The starting design was a 118-residue nanobody directed at L-dopachrome isomerase from Lingula unguis.

Target sequence: MPLCRLETNLSKEQIPEDFLIKLTEKLAEIMNRPQDQFFVVMQPNMTIYHDFKQLPSVILTIKAAERFNPDNNKKYFPEIVKLFLSQLKVEPEKLVILFEDVSPDFVGTGEGLMSQTM

Starting nanobody: QVQLVETGGGLVQPGGSLKLSCAASGSTSRIVMMGWYRQAPGKQRELVATMLSGGSTYSEDSVKGRFTISRDNAKNTVYLQMNSLKPEDTAVYYCNAATFDGDFKEYWGQGTQVTVSS

Predicted structure:
């Protein structure tokens, strides 16, 4: 189950209403995971400070089991960048993407640990 | 406002090599990614290789190790070096570029035919 956190200083009005759907669809496609496994949290209206400025910025953190390694990350990265640049008014250098590999033994739901329910 | 011209296609024997070129002209200063796609008859257009403005590259698994994307920034040109060509590589190869200057815009070349046949 991928966990996605989108942190941005953009307002809700600056984010297309269907953006989280598009993000989920894209991630599910490139990571080969069912869409219903994704938890996506959007945190708009944050204060983000970089280079002594508060220009439009996005920090995307994606945590998932068995998906992130150098070769896969190179495959995912251009697709994610293209999605954000096409949908949001954020300069490429203000879009930060963090991939975090997690063990199936360190993540679960109320139904149990991922390593024990898969 | 970006024009893309592909060259270097042609007929080649299996195991042979070709080098495709894509020259970008017009408003090229805001190009954030360039890449190569291909479309075989009756198939969907698929990504072959891409390069981000910072130099990061990705090549599709079926061509990894055989095809290499590179660029010459002074000429605003990207190349696709295709080695160990197979009949399955037969397709029209399209150059793609994306710009970001407040808005995302995508541009396509007219395509160049690559045919791998004995």
């Amino acid at each position: 189950m991928p966990l996605c956190r989108l942190e941005t200083n953009l307002s809700k009005e600056q984010i297309p209403e269907d953006f989280l759907i598009k993000l989920t669809e894209k991630l599910a496609e490139i990571m080969n995971r069912p869409q219903d496994q994704f938890f996506v949290v959007m945190q708009p209206n944050m204060t983000i400070y970089h280079d002594f400025k508060q220009l439009p910025s996005v920090i995307l953190t994606i945590k998932a089991a068995e998906r992130f390694n150098p070769d896969n990350n190179k495959k995912y990265f251009p697709e994610i960048v293209k999605l954000f640049l096409s949908q949001l008014k954020v300069e490429p250098e203000k879009l930060v993407i963090l991939f975090e590999d997690v063990s199936p033994d360190f993540v679960g739901t109320g139904e149990g640990l991922m390593s024990q329910t898969m | 406002q970006v024009q893309l011209v592909e060259t270097g296609g042609g007929l080649v024997q299996p195991g042979g090599s070709l080098k495709l070129s894509c020259a970008a002209s017009g408003s090229t200063s805001r190009i954030v990614m360039m890449g190569w796609y291909r479309q075989a008859p009756g198939k969907q257009r698929e990504l072959v290789a891409t390069m981000l403005s910072g130099g990061s590259t990705y090549s599709e698994d079926s061509v990894k190790g055989r095809f290499t994307i590179s660029r010459d920034n002074a000429k605003n040109t990207v190349y696709l070096q295709m080695n160990s060509l197979k009949p399955e590589d037969t397709a029209v190869y399209y150059c793609n570029a994306a710009t970001f200057d407040g808005d995302f815009k995508e541009y396509w070349g007219q395509g160049t035919q690559v045919t791998v046949s004995s």

Numbering is sequential along each chain, not by an antibody scheme. All structures and effects on binding described here were computed, with no experimental measurement.

The nanobody lay along a helical stretch of the target and the loop following it. CDR2 covered the target's Lys74, Lys75, Phe77 and Pro78, while CDR1 and CDR3 shared its Lys82, Leu85 and Pro92. Salt bridges joined the nanobody's Arg30, Lys64, Asp103 and Glu106 to the target's Glu91, Asp71, Lys89 and Lys82, respectively.

## Variant 1: positions 30 and 102

Changing Arg30 to Ser in CDR1 and Gly102 to Asn in CDR3 was predicted to weaken binding. Arg30 had paired with the target's Glu91, and the Gly102 backbone had hydrogen-bonded to its Lys89. The variant could not be placed reliably, and neither change could be singled out.

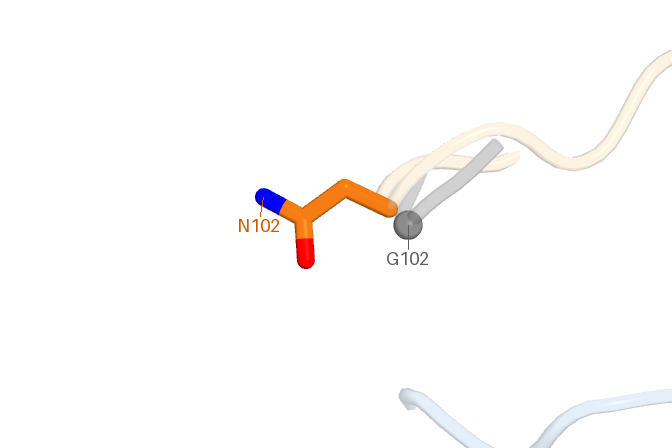
Gly102 to Asn, with no target residue near enough to draw; close-ups show old side chains in gray, new ones in orange and target residues in blue. Only one of the repeated predictions is pictured each time, with dashes for its possible hydrogen bonds; a bond that most other predictions lack is treated as absent in the text.

## Variant 2: position 100

Phe100 to Tyr, in CDR3, was predicted to strengthen binding and was carried forward. The ring stayed against the target's Leu85, Val90, Glu91 and Pro92, giving up Lys89, and gained a hydrogen bond to the Val90 backbone. The added hydroxyl probably satisfied a backbone group left exposed in the loop.

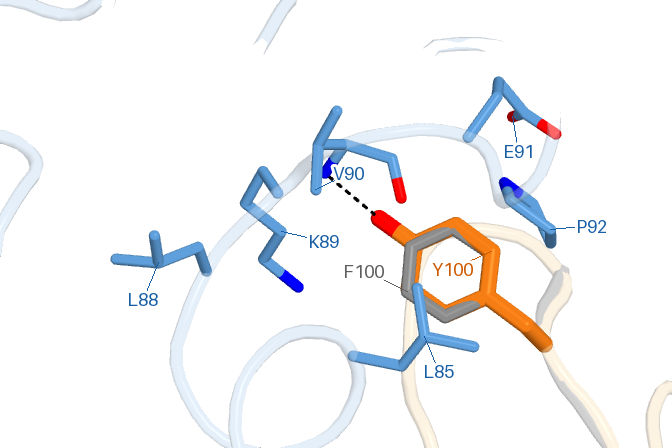
Phe100 to Tyr beside the target's Leu85 and Leu88 to Pro92.

## Variant 3: position 58

Tyr58 to Asp, in CDR2, brought a predicted loss. Asp still touched the target's Lys74 and Lys75, and the nanobody's Asp61 gained a salt bridge to Lys75, but its Thr50 left the target's Pro78. A ring may suit the lysines' long hydrocarbon stems better than a short acid does.

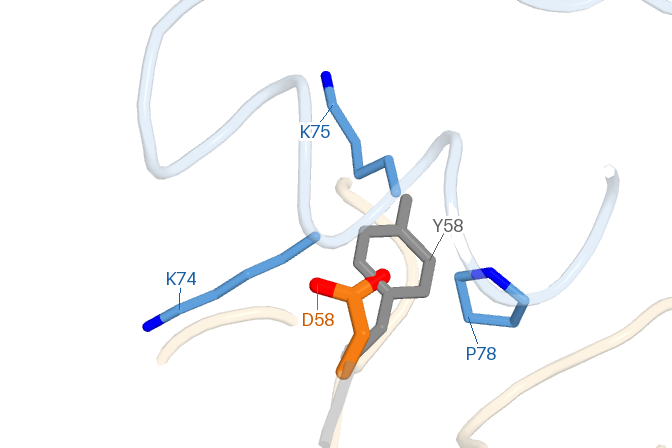
Tyr58 to Asp with the target's Lys74, Lys75 and Pro78.

## Variant 4: position 100

With Tyr100 changed to Met, the nanobody was predicted to bind more weakly. No dependable pose emerged, but Met offers neither the flat ring that had rested by the target's Leu85 and Pro92 nor a hydroxyl for Val90.

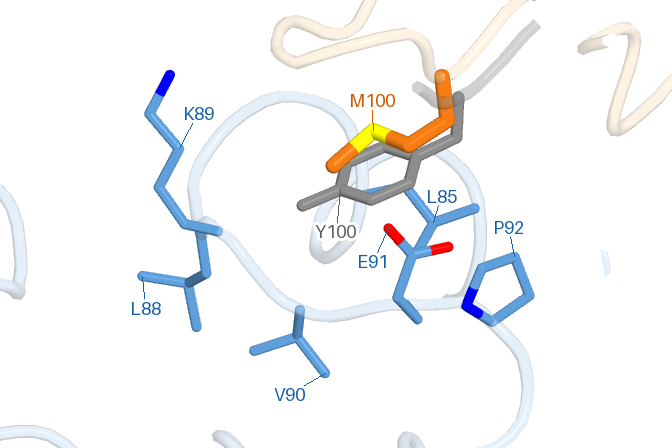
Tyr100 to Met near the target's Leu85 and Leu88 to Pro92.

## Variant 5: position 102

Gly102 to Glu left predicted binding about the same and was not adopted. The hydrogen bond to the target's Lys89 survived, as a backbone interaction can, while the neighbouring Asp103 lost its salt bridge to that lysine.

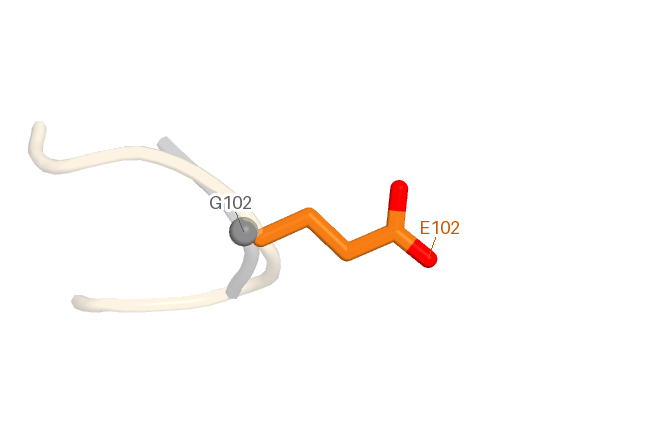
Gly102 to Glu, with no target residue within drawing range.

## Variant 6: position 30

Arg30 to Tyr made little predicted difference, and Arg stayed. The salt bridge to the target's Glu91 disappeared and Tyr found no lasting partner, suggesting that this charge pair contributed little.

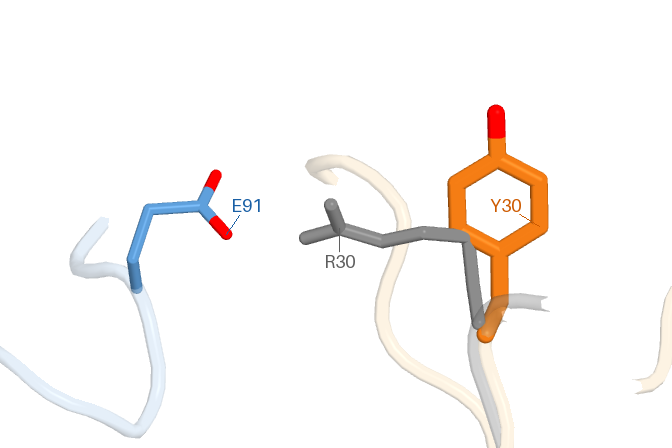
Arg30 to Tyr and the target's Glu91.

## Variant 7: position 104

Phe104 to Val, in CDR3, caused a large predicted loss. The ring had covered the target's Lys82, Leu85 and Ser86, and without it the nanobody's placement became uncertain. Val is also hydrophobic, but was probably too short to span that helical surface.

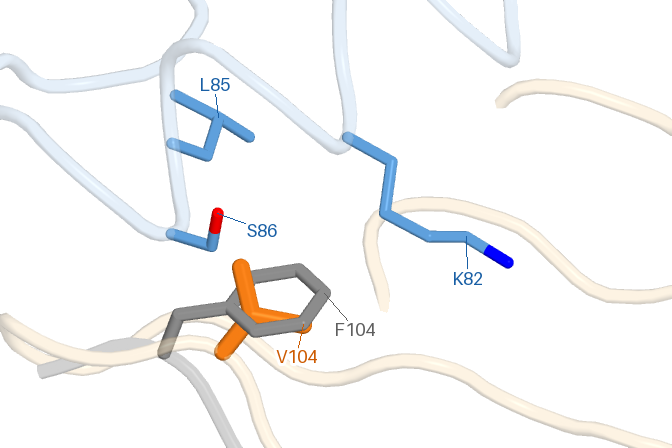
Phe104 to Val facing the target's Lys82, Leu85 and Ser86.

## Variant 8: position 58

Tyr58 to Phe was predicted to weaken binding. The ring kept the target's Lys74 and Lys75 and added Pro78, and the nanobody's Asp61 again paired with Lys75. These contacts did not explain the loss, though the missing hydroxyl may suit such polar surroundings.

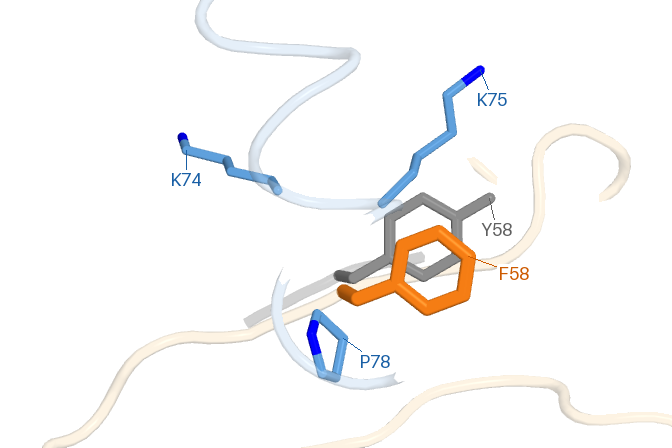
Tyr58 to Phe against the target's Lys74, Lys75 and Pro78.

## Variant 9: position 52

The variant changing Leu52 to Phe, in CDR2, was predicted to bind more weakly. Leu had rested on the target's Phe77 and Pro78, and Phe extended this to Val81. Despite the wider contact, a rigid ring may have fitted the hydrophobic patch poorly.

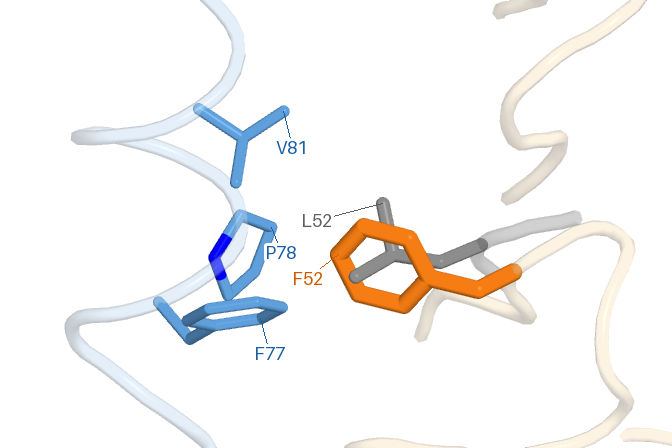
Leu52 to Phe at the target's Phe77, Pro78 and Val81.

## Variant 10: position 103

Asp103 to Gln, in CDR3, was roughly neutral for predicted binding and was set aside. The salt bridge to the target's Lys89 faded to a glancing contact, and the nanobody's framework Tyr37 lost a hydrogen bond to the target's Lys82. The bridge again appeared dispensable, perhaps because water competes well for surface charges.

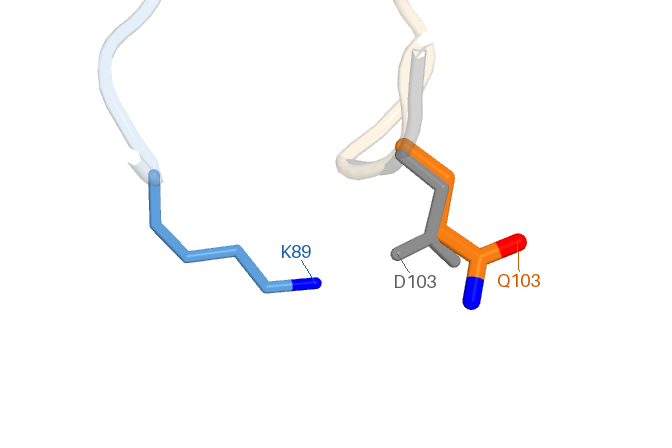
Asp103 to Gln next to the target's Lys89.

## Variant 11: position 58

A predicted loss followed the change of Tyr58 to Thr. Thr touched the target's Lys74 and hydrogen-bonded to its backbone, but no longer reached Lys75, which paired with the nanobody's Asp61. The new polar contacts apparently could not replace Tyr's broad cover of both lysines.

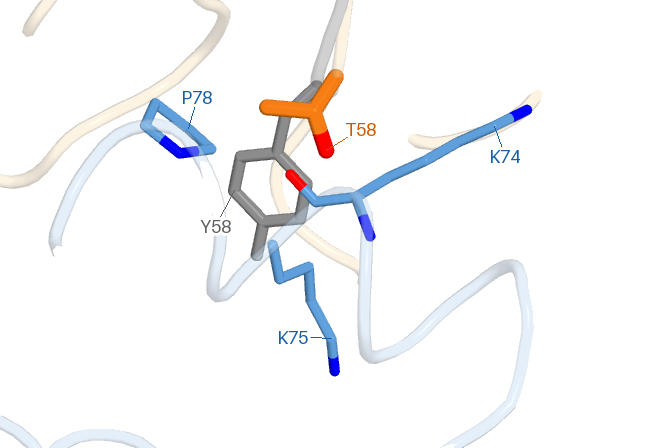
Tyr58 to Thr with the target's Lys74, Lys75 and Pro78.

## Variant 12: position 100

Tyr100 to Asn was predicted to weaken binding greatly, and the pose was unresolved. Asn can form hydrogen bonds, but probably lacked both the reach for the target's Val90 backbone and the nonpolar surface for Leu85 and Pro92. Met, which retains some such surface, had cost less.

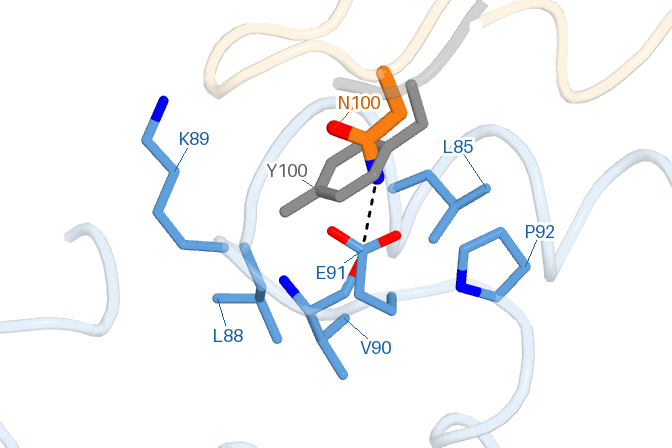
Tyr100 to Asn beside the target's Leu85 and Leu88 to Pro92.

## Variant 13: position 52

With Leu52 changed to His, the nanobody was predicted to bind far more weakly. No trustworthy arrangement replaced Leu's contacts with the target's Phe77 and Pro78. His combines a rigid ring with polar nitrogens, which would be costly to bury there.

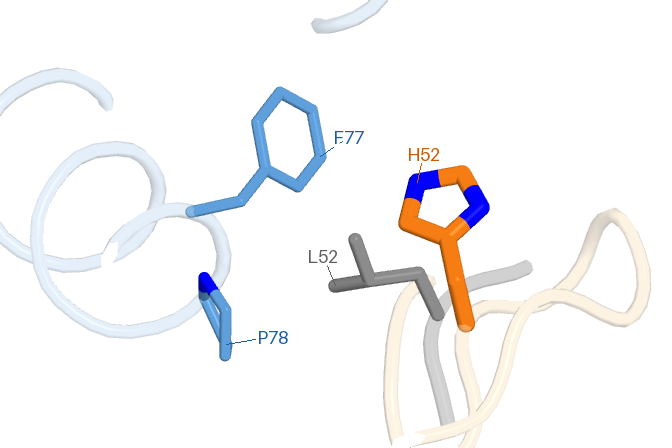
Leu52 to His near the target's Phe77 and Pro78.

## Variant 14: positions 102 and 104

Together, Gly102 to Asn and Phe104 to Asp gave a large predicted loss. The pose was too uncertain to show what became of the backbone bond to the target's Lys89. Replacing the ring beside its Leu85 with a small acid was a plausible cause, given the result with Val, but Asn102 was never tested alone.

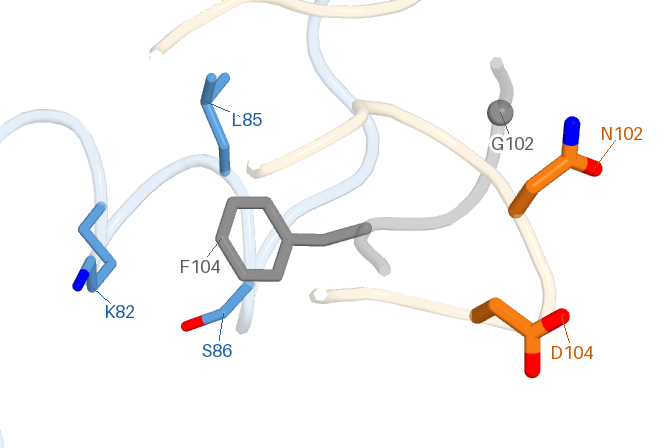
Gly102 to Asn and Phe104 to Asp, laid onto the earlier design's pose, with the target's Lys82, Leu85 and Ser86.

## Variant 15: position 52

Leu52 to Met produced a large predicted gain and gave the best design so far. Met kept the target's Phe77 and Pro78 and reached Val81, while the nanobody's Met33 gained contact with Pro78. Phe had also reached Val81, so the advantage probably lay in a flexible, unbranched chain that could follow the surface.

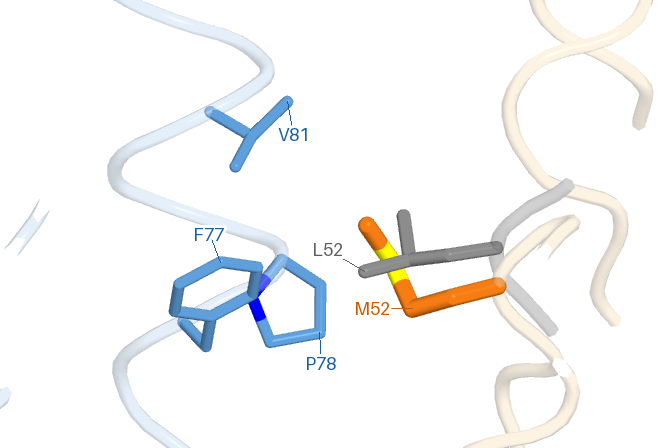
Leu52 to Met at the target's Phe77, Pro78 and Val81.

## Variant 16: position 50

Thr50 to Met, in CDR2, was predicted to weaken binding. Both side chains touched the target's Pro78, and the variant also showed a salt bridge from the nanobody's Lys64 to Asp71 and a hydrogen bond from its Asn96 to Lys82. Nothing in these contacts accounted for the loss.

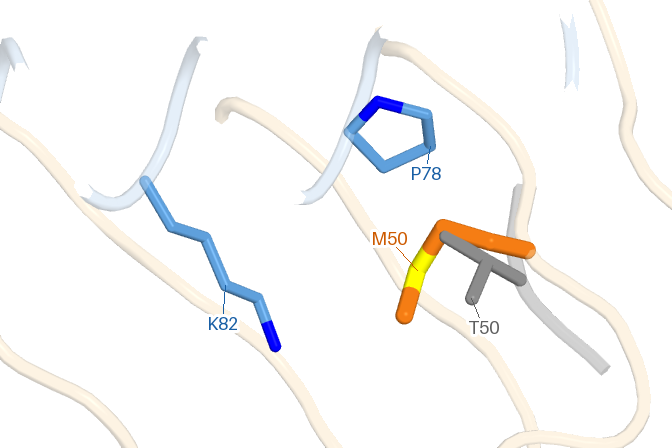
Thr50 to Met with the target's Pro78 and Lys82.

## Variant 17: position 57

Thr57 to Ala, in CDR2, left predicted binding essentially unchanged and was not kept. Either residue only grazed the target's Lys74, consistent with a position at the rim of the interface.

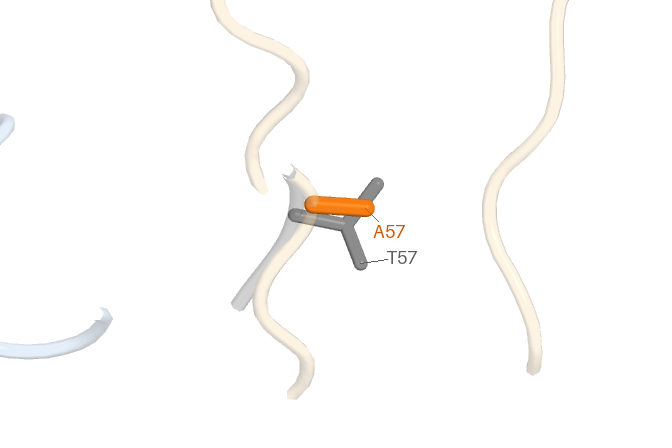
Thr57 to Ala, with no target residue close enough to show.

## Variant 18: position 100

Returning Tyr100 to Phe brought a predicted loss. The ring still met the target's Leu85, Val90, Glu91 and Pro92, but the hydrogen bond to the Val90 backbone was gone, further evidence that the hydroxyl mattered.

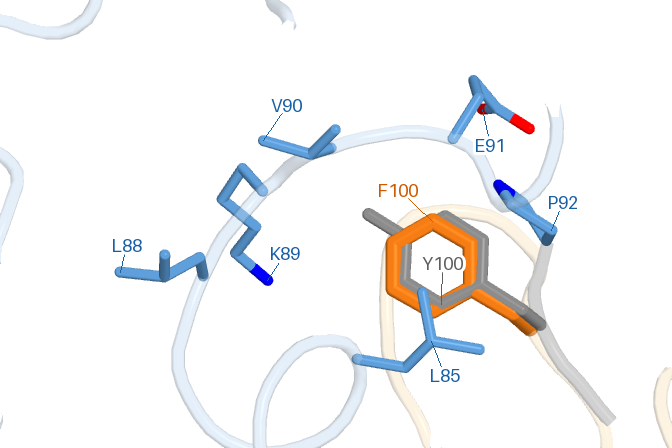
Tyr100 to Phe beside the target's Leu85 and Leu88 to Pro92.

## Variant 19: positions 50 and 104

Thr50 to Ile and Phe104 to Tyr were jointly predicted to strengthen binding, and both were kept. Their target partners stayed the same: Pro78 for position 50, and Lys82, Leu85 and Ser86 for position 104. Ile keeps Thr's branched shape while being more hydrophobic, and Tyr adds a polar tip to the ring. Either might have helped, but their effects were not separated.

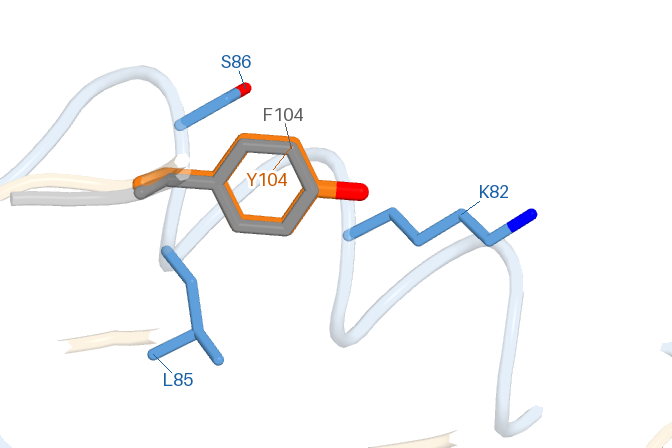
Phe104 to Tyr facing the target's Lys82, Leu85 and Ser86.

## The resulting design

The best design overall carried Thr50 to Ile, Leu52 to Met, Phe100 to Tyr and Phe104 to Tyr. It was predicted to bind far more tightly than the start, with a confidently modelled interface.

Final nanobody: QVQLVETGGGLVQPGGSLKLSCAASGSTSRIVMMGWYRQAPGKQRELVAIMMSGGSTYSEDSVKGRFTISRDNAKNTVYLQMNSLKPEDTAVYYCNAATYDGDYKEYWGQGTQVTVSS

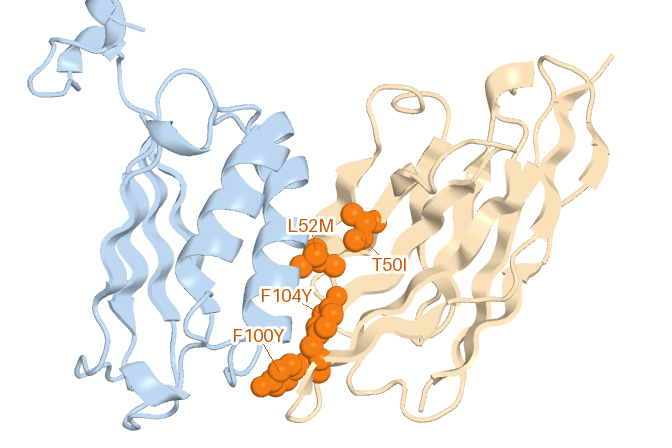
The whole final complex, with the target pale blue, the nanobody pale orange and the side chains that differ from the start as orange spheres.

On this target, the predictions favored well-fitted hydrophobic and aromatic side chains at four main nanobody positions. Position 52 did best with flexible Met over the target's Phe77, Pro78 and Val81. Position 100 preferred Tyr, with its ring by Leu85 and Pro92 and a hydrogen bond to the Val90 backbone. Position 104 called for an aromatic ring across Lys82, Leu85 and Ser86, and position 58 for Tyr along Lys74 and Lys75. Ile50 against Pro78 was supported only in combination with Tyr104.

The predictions argued against rings at 52, Met at 50, small side chains at 58, 100 or 104, and removing the hydroxyl at 58 or 100. Positions 30, 57, 102 and 103 tolerated the single changes tried, and salt bridges to the target's Glu91 and Lys89 appeared to matter much less than close fit along its helix and loop.